# Swapping side chains on a minibinder for a DUF4391 protein

The target is a DUF4391 domain-containing protein from Fusobacterium perfoetens, possibly just one domain of it, and the binder is a 65-residue minibinder. All structures and binding effects here are model predictions, not experimental findings.

Target: REKGKENTISKLLHQLIPKGTILILEYGDEILISVARKKIGSERVTLEEIYNSSWIGKESDKLKELDYTGLNPTNMKILYDNLIQKIRVINLSKDLEAGKSVESDRVDVLENLNREIEELKTMRKKETQINRVTQIQSELLKKIKERESLMGR

Starting binder: DEEVEEEAILRLLRDNDGGVHLRLRYGPVIIRIVQGYNNDKELRRFLRIFRAIRRRFRRIFRRRR

In silico complex, binder last:
């Protein structure tokens, strides 16, 4: 249904709006916050990455932690980058105990590991030779263990 | 109508927090676009851009015109 279109909507709007923008999607009593990292080149601004939260209840303490309502035009760059980082941490920390979160300085490494893991899963799905599937599966397990070590579990 | 609703939302959001909050609607989903601005010229420029964005958004999310 319409709730399932958040990635399509956020991608379109972040592509069409050249400045940094906070998108707040509301569905019933839930909201989703979408922010994007853009690279400012000499000739154009390119969309580098989109960071969408999960759908979060409007009364959730997680929304208070984001402090997204305190942004203002004068300090928008710093506050926007902080909001991006907070969303990244929340998304990476969702399987941890309440009150626990990944360290902010591990976010890049964990996101890279997640990408590598998804790439390996895709390679495994496409591979037809059994010995190559086994090699991919071994590397996949190694990356998953590395990710678990960095999350402190 | 949409023009009247858009104008009322812009006045309210400017008065409350110093940023620009614009709305789009996709079925039951309400999308707020939050944008900072430094002066009235930036605000007017963003409003022109928003009208173009709203047109494109409606075109894309209509069922495959």
């Amino acid at each position: 249904r319409e709730k399932g279109k958040e990635n399509t909507i956020s991608k379109l709007l972040h592509q069409l709006i050249p400045k940094g923008t906070i998108l707040i999607l509301e569905y019933g009593d839930e909201i989703l916050i979408s922010v994007a990292r853009k690279k400012i080149g000499s000739e154009r601004v390119t969309l580098e990455e989109i960071y969408n939260s999960s759908w979060i209840g409007k009364e959730s303490d997680k929304l208070k932690e984001l402090d997204y309502t305190g942004l203002n035009p004068t300090n928008m760059k710093i506050l926007y980058d902080n909001l991006i980082q907070k969303i990244r941490v929340i998304n990476l920390s969702k399987d941890l105990e309440a009150g626990k979160s990944v360290e902010s300085d591990r976010v890049d490494v964990l996101e890279n590991l997640n990408r590598e893991i998804e790439e390996l899963k895709t390679m495994r799905k496409k591979e037809t030779q059994i010995n190559r599937v086994t090699q991919i599966q071994s590397e996949l397990l190694k990356k998953i263990k590395e990710r678990e070590s960095l999350m402190g579990r | 109508d949409e023009e009247v609703e858009e104008e009322a939302i812009l006045r309210l959001l400017r008065d409350n927090d110093g940023g620009v909050h614009l709305r789009l609607r996709y079925g039951p989903v309400i999308i707020r676009i939050v944008q900072g601005y430094n002066n009235d010229k930036e605000l007017r420029r963003f409003l022109r851009i928003f009208r173009a964005i709203r047109r494109r958004f409606r075109r894309i999310f209509r069922r495959r015109r």

The binder's third strand pairs with a target strand, its I30, R32 and V34 making backbone hydrogen bonds to the target's E26, I24 and I22. Between these, binder I31 and I33 point toward the target's I9, I17, L23 and L25. The binder's helix lays I53, R56, F57, I60 and F61 along the target helix spanning T8 to L16, while binder E42 forms a salt bridge with K19 in the target loop that follows.

Each round makes swaps in the best binder so far, called the template, and is compared against it.

## Round 1: P28R

P28R is classed as affinity-enhancing by the prediction. In the binder loop before the pairing strand, proline touches the target's E2 and Y27, whereas arginine keeps only Y27. No added contact explains the gain, though losing proline's rigidity may help the loop settle. P28R joins the template.

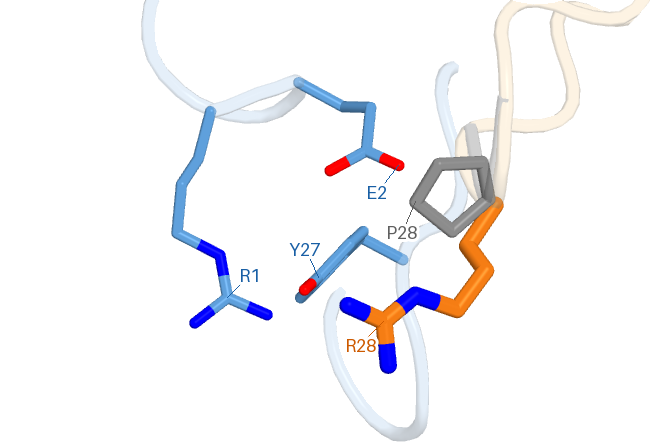
P28R near the target's R1, E2 and Y27, with the old side chain gray, the new one orange and target residues blue. Throughout, dashed lines are the polar contacts of just the one model drawn; some don't hold up in repeat predictions, and the text doesn't count them.

## Round 2: V29L/Q35I

With V29L/Q35I, predicted binding goes up. At the start of the pairing strand, leucine 29 keeps the target's E2 and Y27 but lets go of L25. At the other end, glutamine 35 gives up packing on target K19 and a hydrogen bond to T74, and isoleucine settles against I17 and T21. Binder R45 and F46 also reach the target's P18 and K19, respectively. Better nonpolar packing around this loop is a plausible cause, though the swaps cannot be separated. Both carry forward.

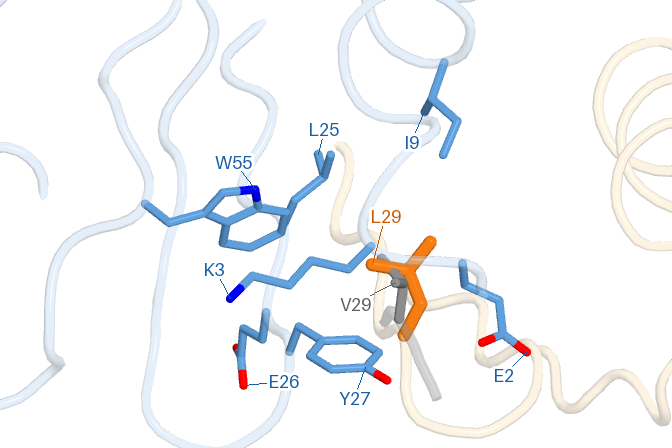
V29L with the target's E2, L25, Y27 and nearby residues.

## Round 3: I31R/I33H/I53V

The complex bearing I31R/I33H/I53V is predicted to be far looser than the template's, and no reliable binding arrangement emerges. In the template, strand residue I31 rests on the target's I9 and L25, I33 on L13 and L23, and helix residue I53 on L13 and I17. Adding charge and polarity to this oily patch while trimming a side chain probably disrupts its packing. The template stays.

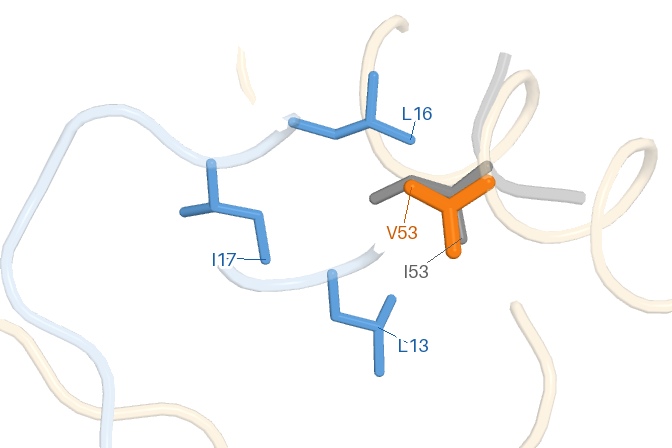
I53V beside the target's L13, L16 and I17.

## Round 4: R32F/F57D

For R32F/F57D, predicted affinity falls sharply, leaving the binder's placement uncertain. Phenylalanine cannot replace strand residue R32's salt bridge to target E26. On the helix, aspartate puts a charge where F57 covered the target's I9, L12 and L13. Either mismatch could be responsible, and neither swap is kept.

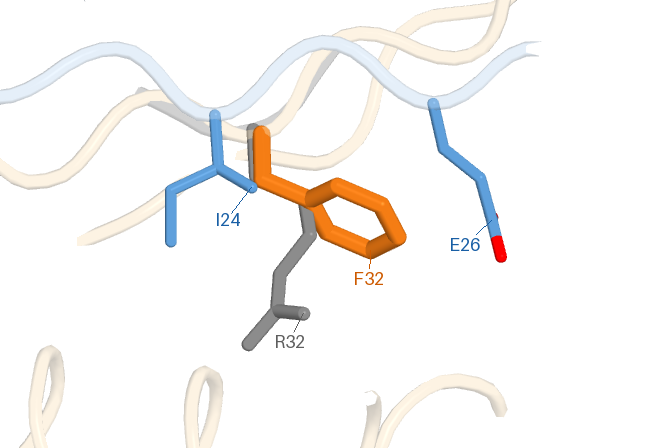
R32F beside the target's I24 and E26.

## Round 5: I30V/I60Y

I30V/I60Y has lower predicted affinity than the template. Valine preserves the strand's backbone bond to target E26. On the helix, tyrosine 60 trades a backbone hydrogen bond to target K5 for packing on T8 and L12. Binder R45, I49 and I53 lose their contacts with the target's P18, L16 and L13, suggesting a shifted helix, although new contacts appear elsewhere. The pair is dropped.

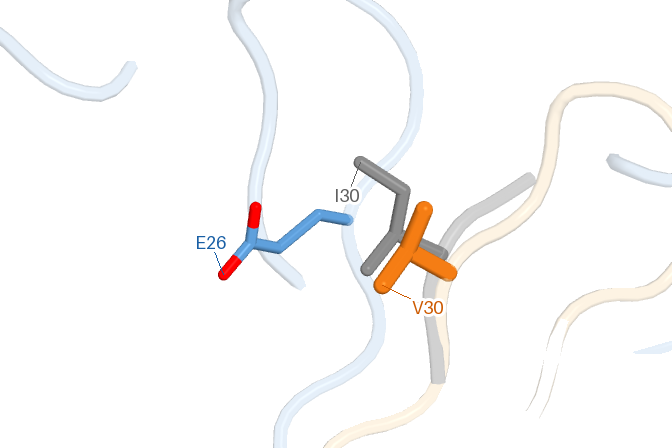
I30V opposite the target's E26.

## Round 6: D17Y/Y26Q

The prediction classes D17Y/Y26Q as affinity-reducing. Binder loop residue D17 only grazes the target's N72 and T74, while tyrosine there packs on P73. Position 26, on the second strand, hardly reaches target E2 as either tyrosine or glutamine. The helix contacts lost in round 5 disappear again, perhaps outweighing the new packing. The template is unchanged.

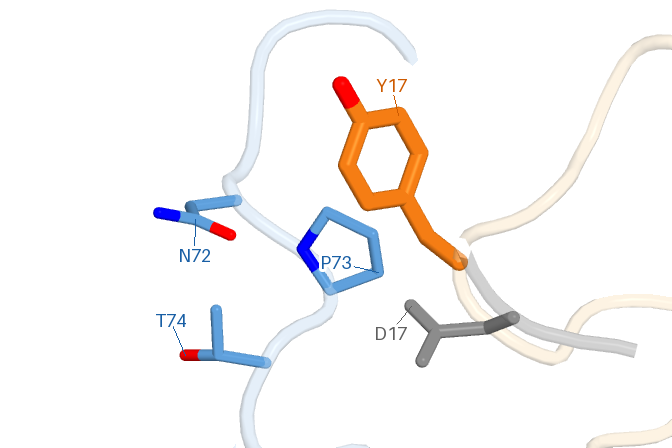
D17Y near the target's N72, P73 and T74.

## Round 7: R28Q/F61R

With R28Q/F61R, modelled binding drops steeply. Glutamine 28 still leans on target Y27. Near the end of the binder helix, however, F61 covered the target's E2, K5 and I9, and arginine finds no lasting partner. Binder F57 also loses target I9. That makes the missing aromatic ring the likelier culprit, though it is not tested alone. Both swaps are discarded.

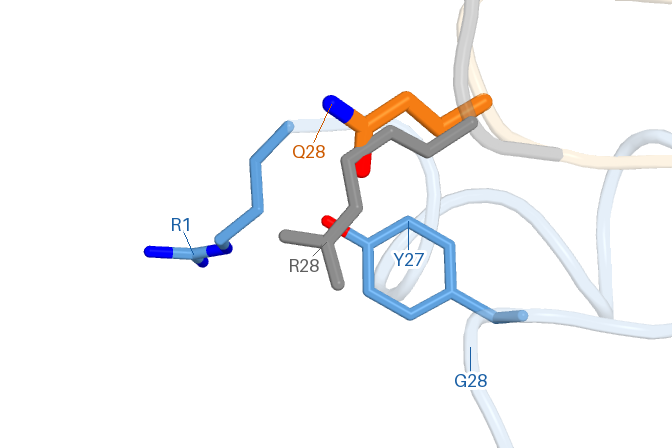
R28Q with the target's R1, Y27 and G28.

## Round 8: I31E

The I31E complex is likely far looser than the template's, with no dependable bound structure predicted. This lone swap replaces an isoleucine nestled against the target's I9 and L25 with a carboxylate. Burying a charge means stripping away its water, and those hydrocarbon side chains offer nothing in return, which would explain the result. Isoleucine stays.

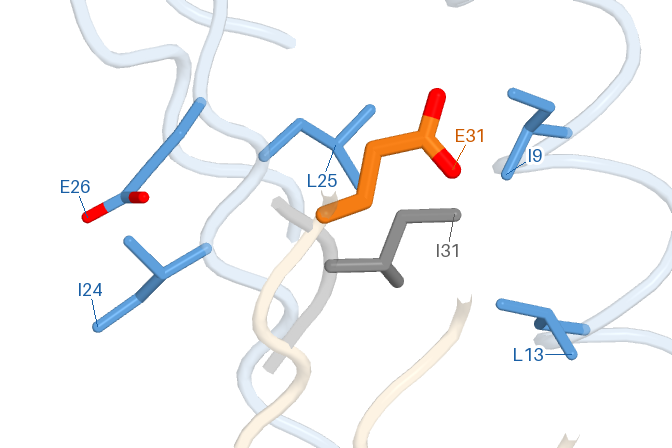
I31E among the target's I9, L13 and L25.

## Round 9: R32N/V34I/I60Y

For R32N/V34I/I60Y, predicted affinity rises. Asparagine 32 keeps the strand pairing with target I24, packs against that residue and adds a hydrogen bond to its backbone. It also hydrogen-bonds to target E26, whose salt bridge passes from binder R32 to R23 on the neighboring strand.

Isoleucine 34 maintains the backbone bond to target I22. Tyrosine 60 loses the bond to target K5 and only skims K5 and T8. The richer network around position 32 is an appealing explanation, but no swap is isolated. All three enter the template.

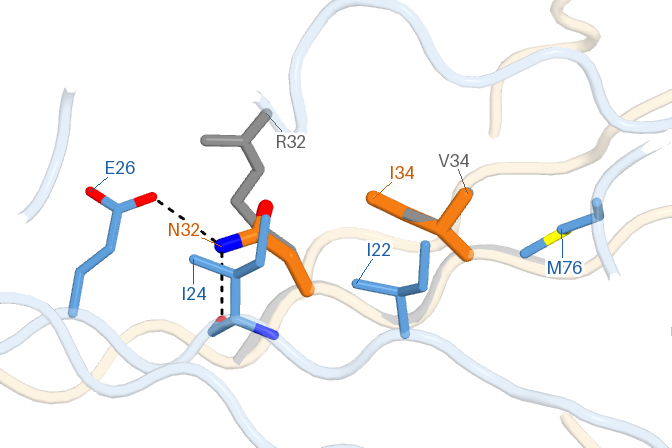
R32N and V34I with the target's I22, I24, E26 and M76.

## Round 10: G19V/G36A/F46L

G19V/G36A/F46L has similar predicted affinity to the template. On the second strand, glycine 19 scarcely meets target P73, while valine reaches L71. Alanine 36, ending the pairing strand, exchanges a backbone bond to target K19 for packing on P73 and M76. Helix residue 46 loses the target's P18 and K19 and merely brushes I17. Gains and losses may cancel, and the template stands.

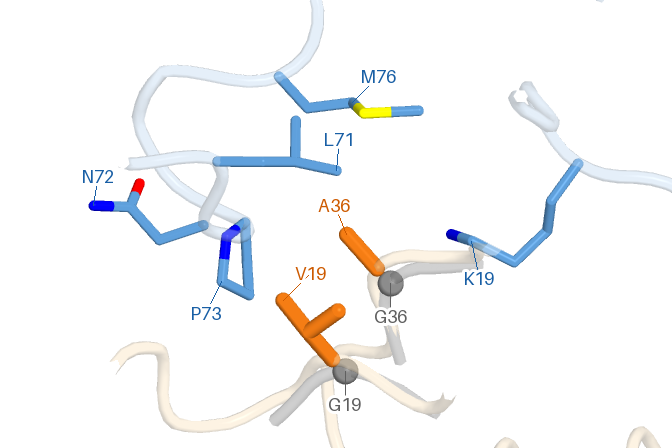
G36A and G19V near the target's K19, L71, P73 and M76.

## Round 11: R23Y/I30M/N32D

R23Y/I30M/N32D is predicted to be strongly affinity-reducing. All three positions engage target E26 in the template. Tyrosine 23 loses the salt bridge, methionine 30 keeps the backbone bond but not the packing, and aspartate 32 loses the hydrogen bonds asparagine had added to E26 and the target's I24 backbone. Removing a positive charge and adding a negative one beside a glutamate probably hurts. None is kept.

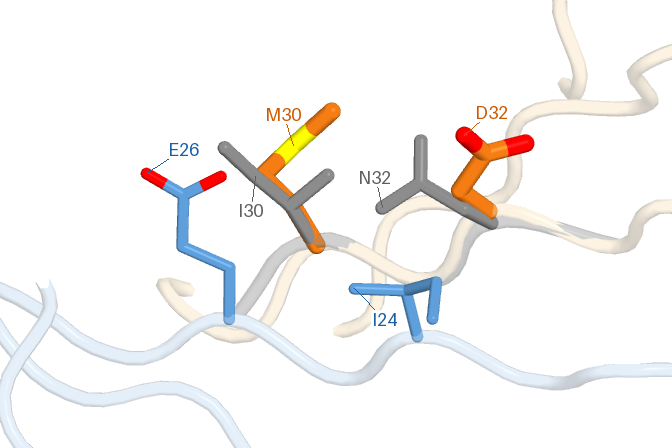
N32D and I30M beside the target's I24 and E26.

## Round 12: G36A/F57L

With G36A/F57L, predicted binding stays about level. This time alanine 36 retains the backbone bond to target K19 while touching M76. Leucine 57 only grazes the target's L12 and L13, where phenylalanine packed, but binder I53 and Y60 pick up target L16 and I9. Neighbors may be compensating for the smaller, still nonpolar side chain. The template is retained.

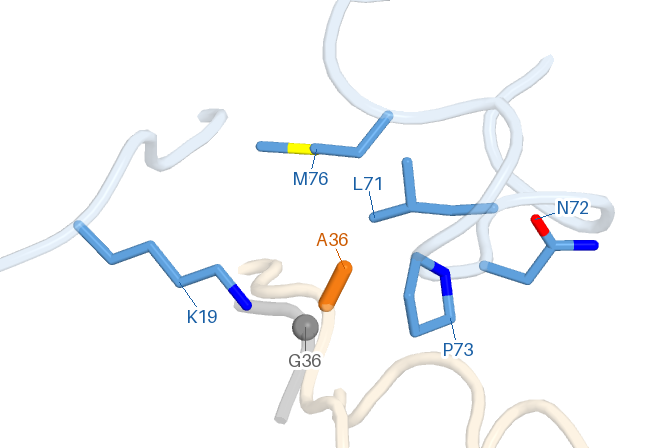
G36A near the target's K19, P73 and M76.

## Round 13: G19V/R56I

The G19V/R56I complex is predicted to be looser than the template's. Valine 19 just brushes target L71. On the helix, R56 lies against target L12, while isoleucine contacts L16 instead, and binder F46 and F61 lose target P18 and E2, respectively. Arginine's long side chain may suit this spot better than a short, branched one. The pair is set aside.

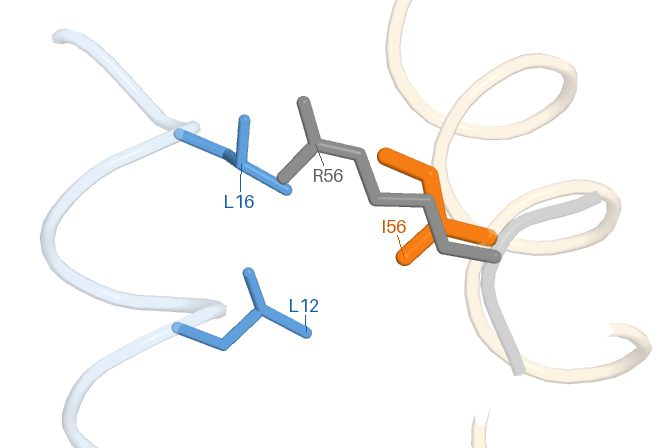
R56I beside the target's L12 and L16.

## Round 14: R28Q/I31H

For R28Q/I31H, predicted affinity falls a long way, and the model cannot place the binder with confidence. The swaps replace the arginine resting on target Y27 and the isoleucine resting on L25. Histidine's polar ring is the stronger suspect, given round 8, though glutamine may contribute. Neither carries forward.

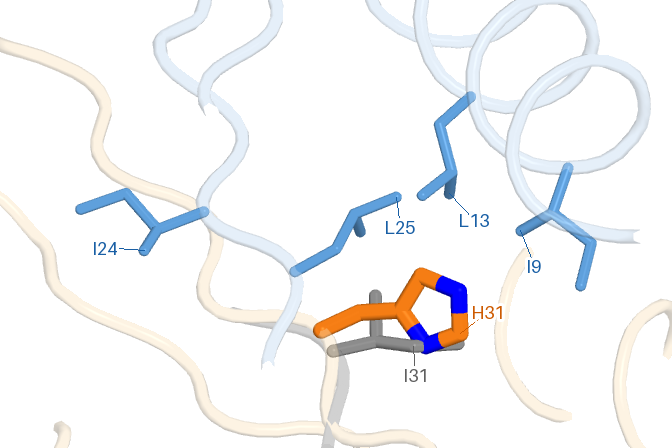
I31H among the target's I9, L13 and L25.

## Round 15: F46L/R56I

F46L/R56I has much lower predicted affinity than the template. Leucine 46 gives up the target's P18 and barely reaches K19, while position 56 again moves from target L12 to L16. Binder F57 loses target L12 and L13, and the R23 salt bridge to target E26 breaks. Changing both helix positions may unsettle the wider interface. The template stays.

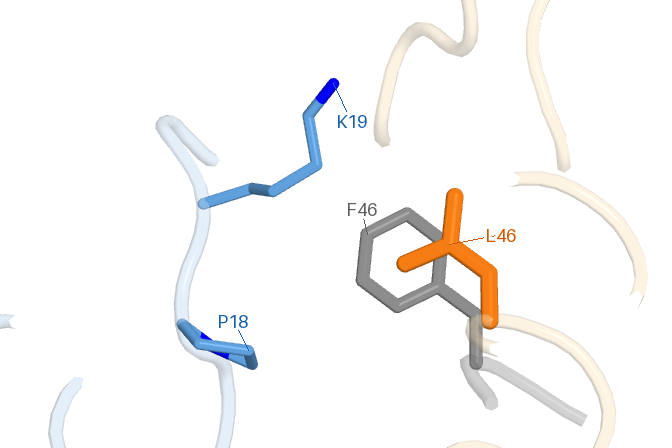
F46L beside the target's P18 and K19.

## Round 16: Y26F/F46L

Y26F/F46L comes out as affinity-reducing in the prediction. Binder position 26 only skims target E2, with or without its hydroxyl. Leucine 46 once more fails to reproduce phenylalanine's packing on the target's P18 and K19. That loss may matter, although round 10 absorbed it alongside other new contacts. Both swaps are dropped.

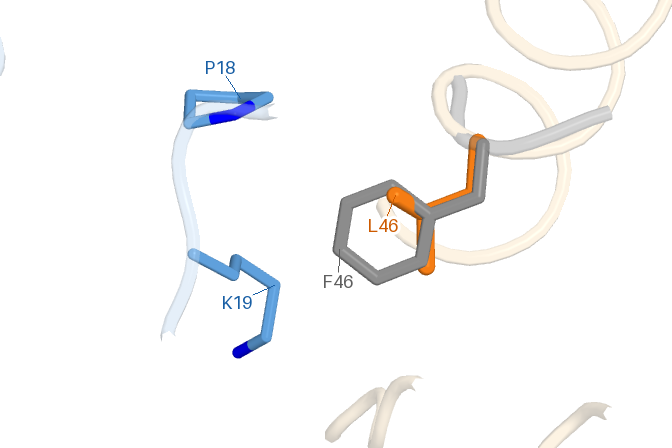
F46L with the target's P18 and K19.

## Round 17: R14S/R28E

With R14S/R28E, expected binding stays put. Binder loop position 14 has no persistent target contact as either residue. Glutamate 28 keeps the packing on target Y27 and adds a hydrogen bond to it. Tolerance of this charge reversal suggests that round 1's gain did not depend on positive charge. The template is unchanged.

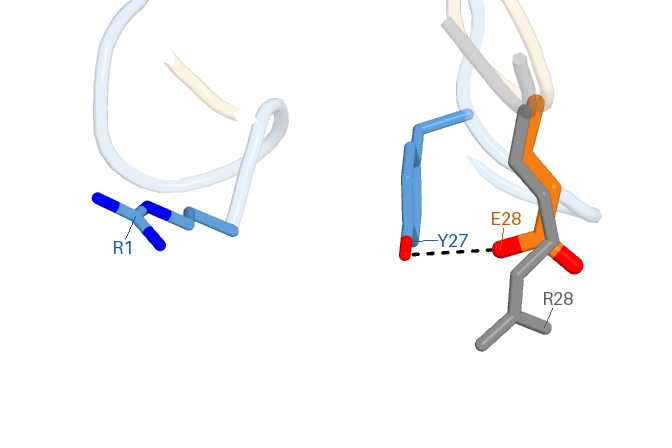
R28E near the target's R1 and Y27.

## Round 18: R28E/N38D/R64N

The R28E/N38D/R64N complex is predicted to be about as tight as the template's. Glutamate 28 again packs on and hydrogen-bonds to target Y27. Loop position 38 goes from grazing target K19 to forming a salt bridge with it. Near the binder's end, asparagine 64 removes a positive charge beside target K5, keeps the packing and adds a backbone hydrogen bond. These contacts look favorable and do not explain the flat result. The swaps are not adopted.

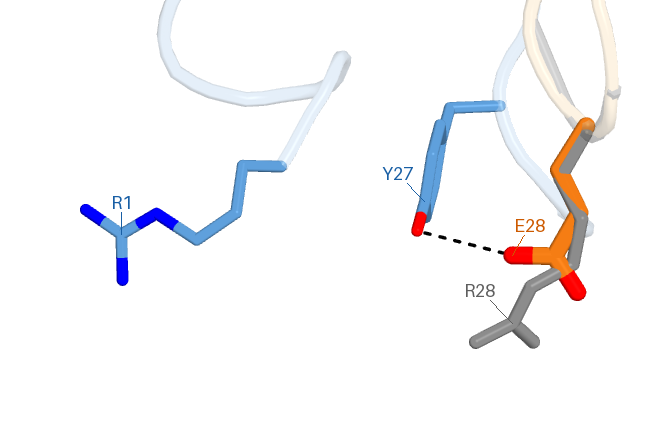
R28E with the target's R1 and Y27.

## The best design and what this target wants

The best design comes from round 9 and carries P28R/V29L/R32N/V34I/Q35I/I60Y. It is predicted to bind far better than the start, with a confidently modelled interface.

Final binder: DEEVEEEAILRLLRDNDGGVHLRLRYGRLIINIIIGYNNDKELRRFLRIFRAIRRRFRRYFRRRR

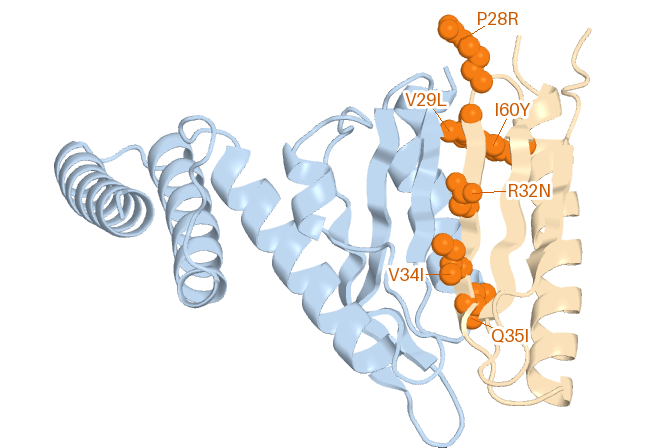
The final complex, with the target pale blue, the binder pale orange and side chains that differ from the start as orange spheres.

The predictions favor a binder strand that pairs through positions 30, 32 and 34 with the target's E26, I24 and I22. Between and just past them, nonpolar I31, I33 and I35 cover the target's L25, L13, L23 and I17. Position 31 gives the clearest warning: every design with a charged or polar residue there fares far worse, including glutamate alone.

Around target E26, the favored arrangement is a neutral hydrogen-bonding asparagine at binder position 32 and a positive arginine at 23. Designs with phenylalanine or aspartate at 32 do poorly, though both include other swaps.

On the binder helix, the predictions favor F46 against the target's P18 and K19, I53 against L13 and I17, the long R56 against L12, and nonpolar bulk at 57 and 61 over the target's I9, L12 and L13. Leucine appears tolerable at 57, but charges at 57 or 61 and isoleucine at 56 are best avoided, on the evidence of combined swaps.

The rim is more forgiving. Binder position 28 accepts arginine or glutamate in place of proline, and additional polar contacts at 28, 38 and 64 bring no predicted gain. The predictions put strand pairing and the nonpolar packing beside it first.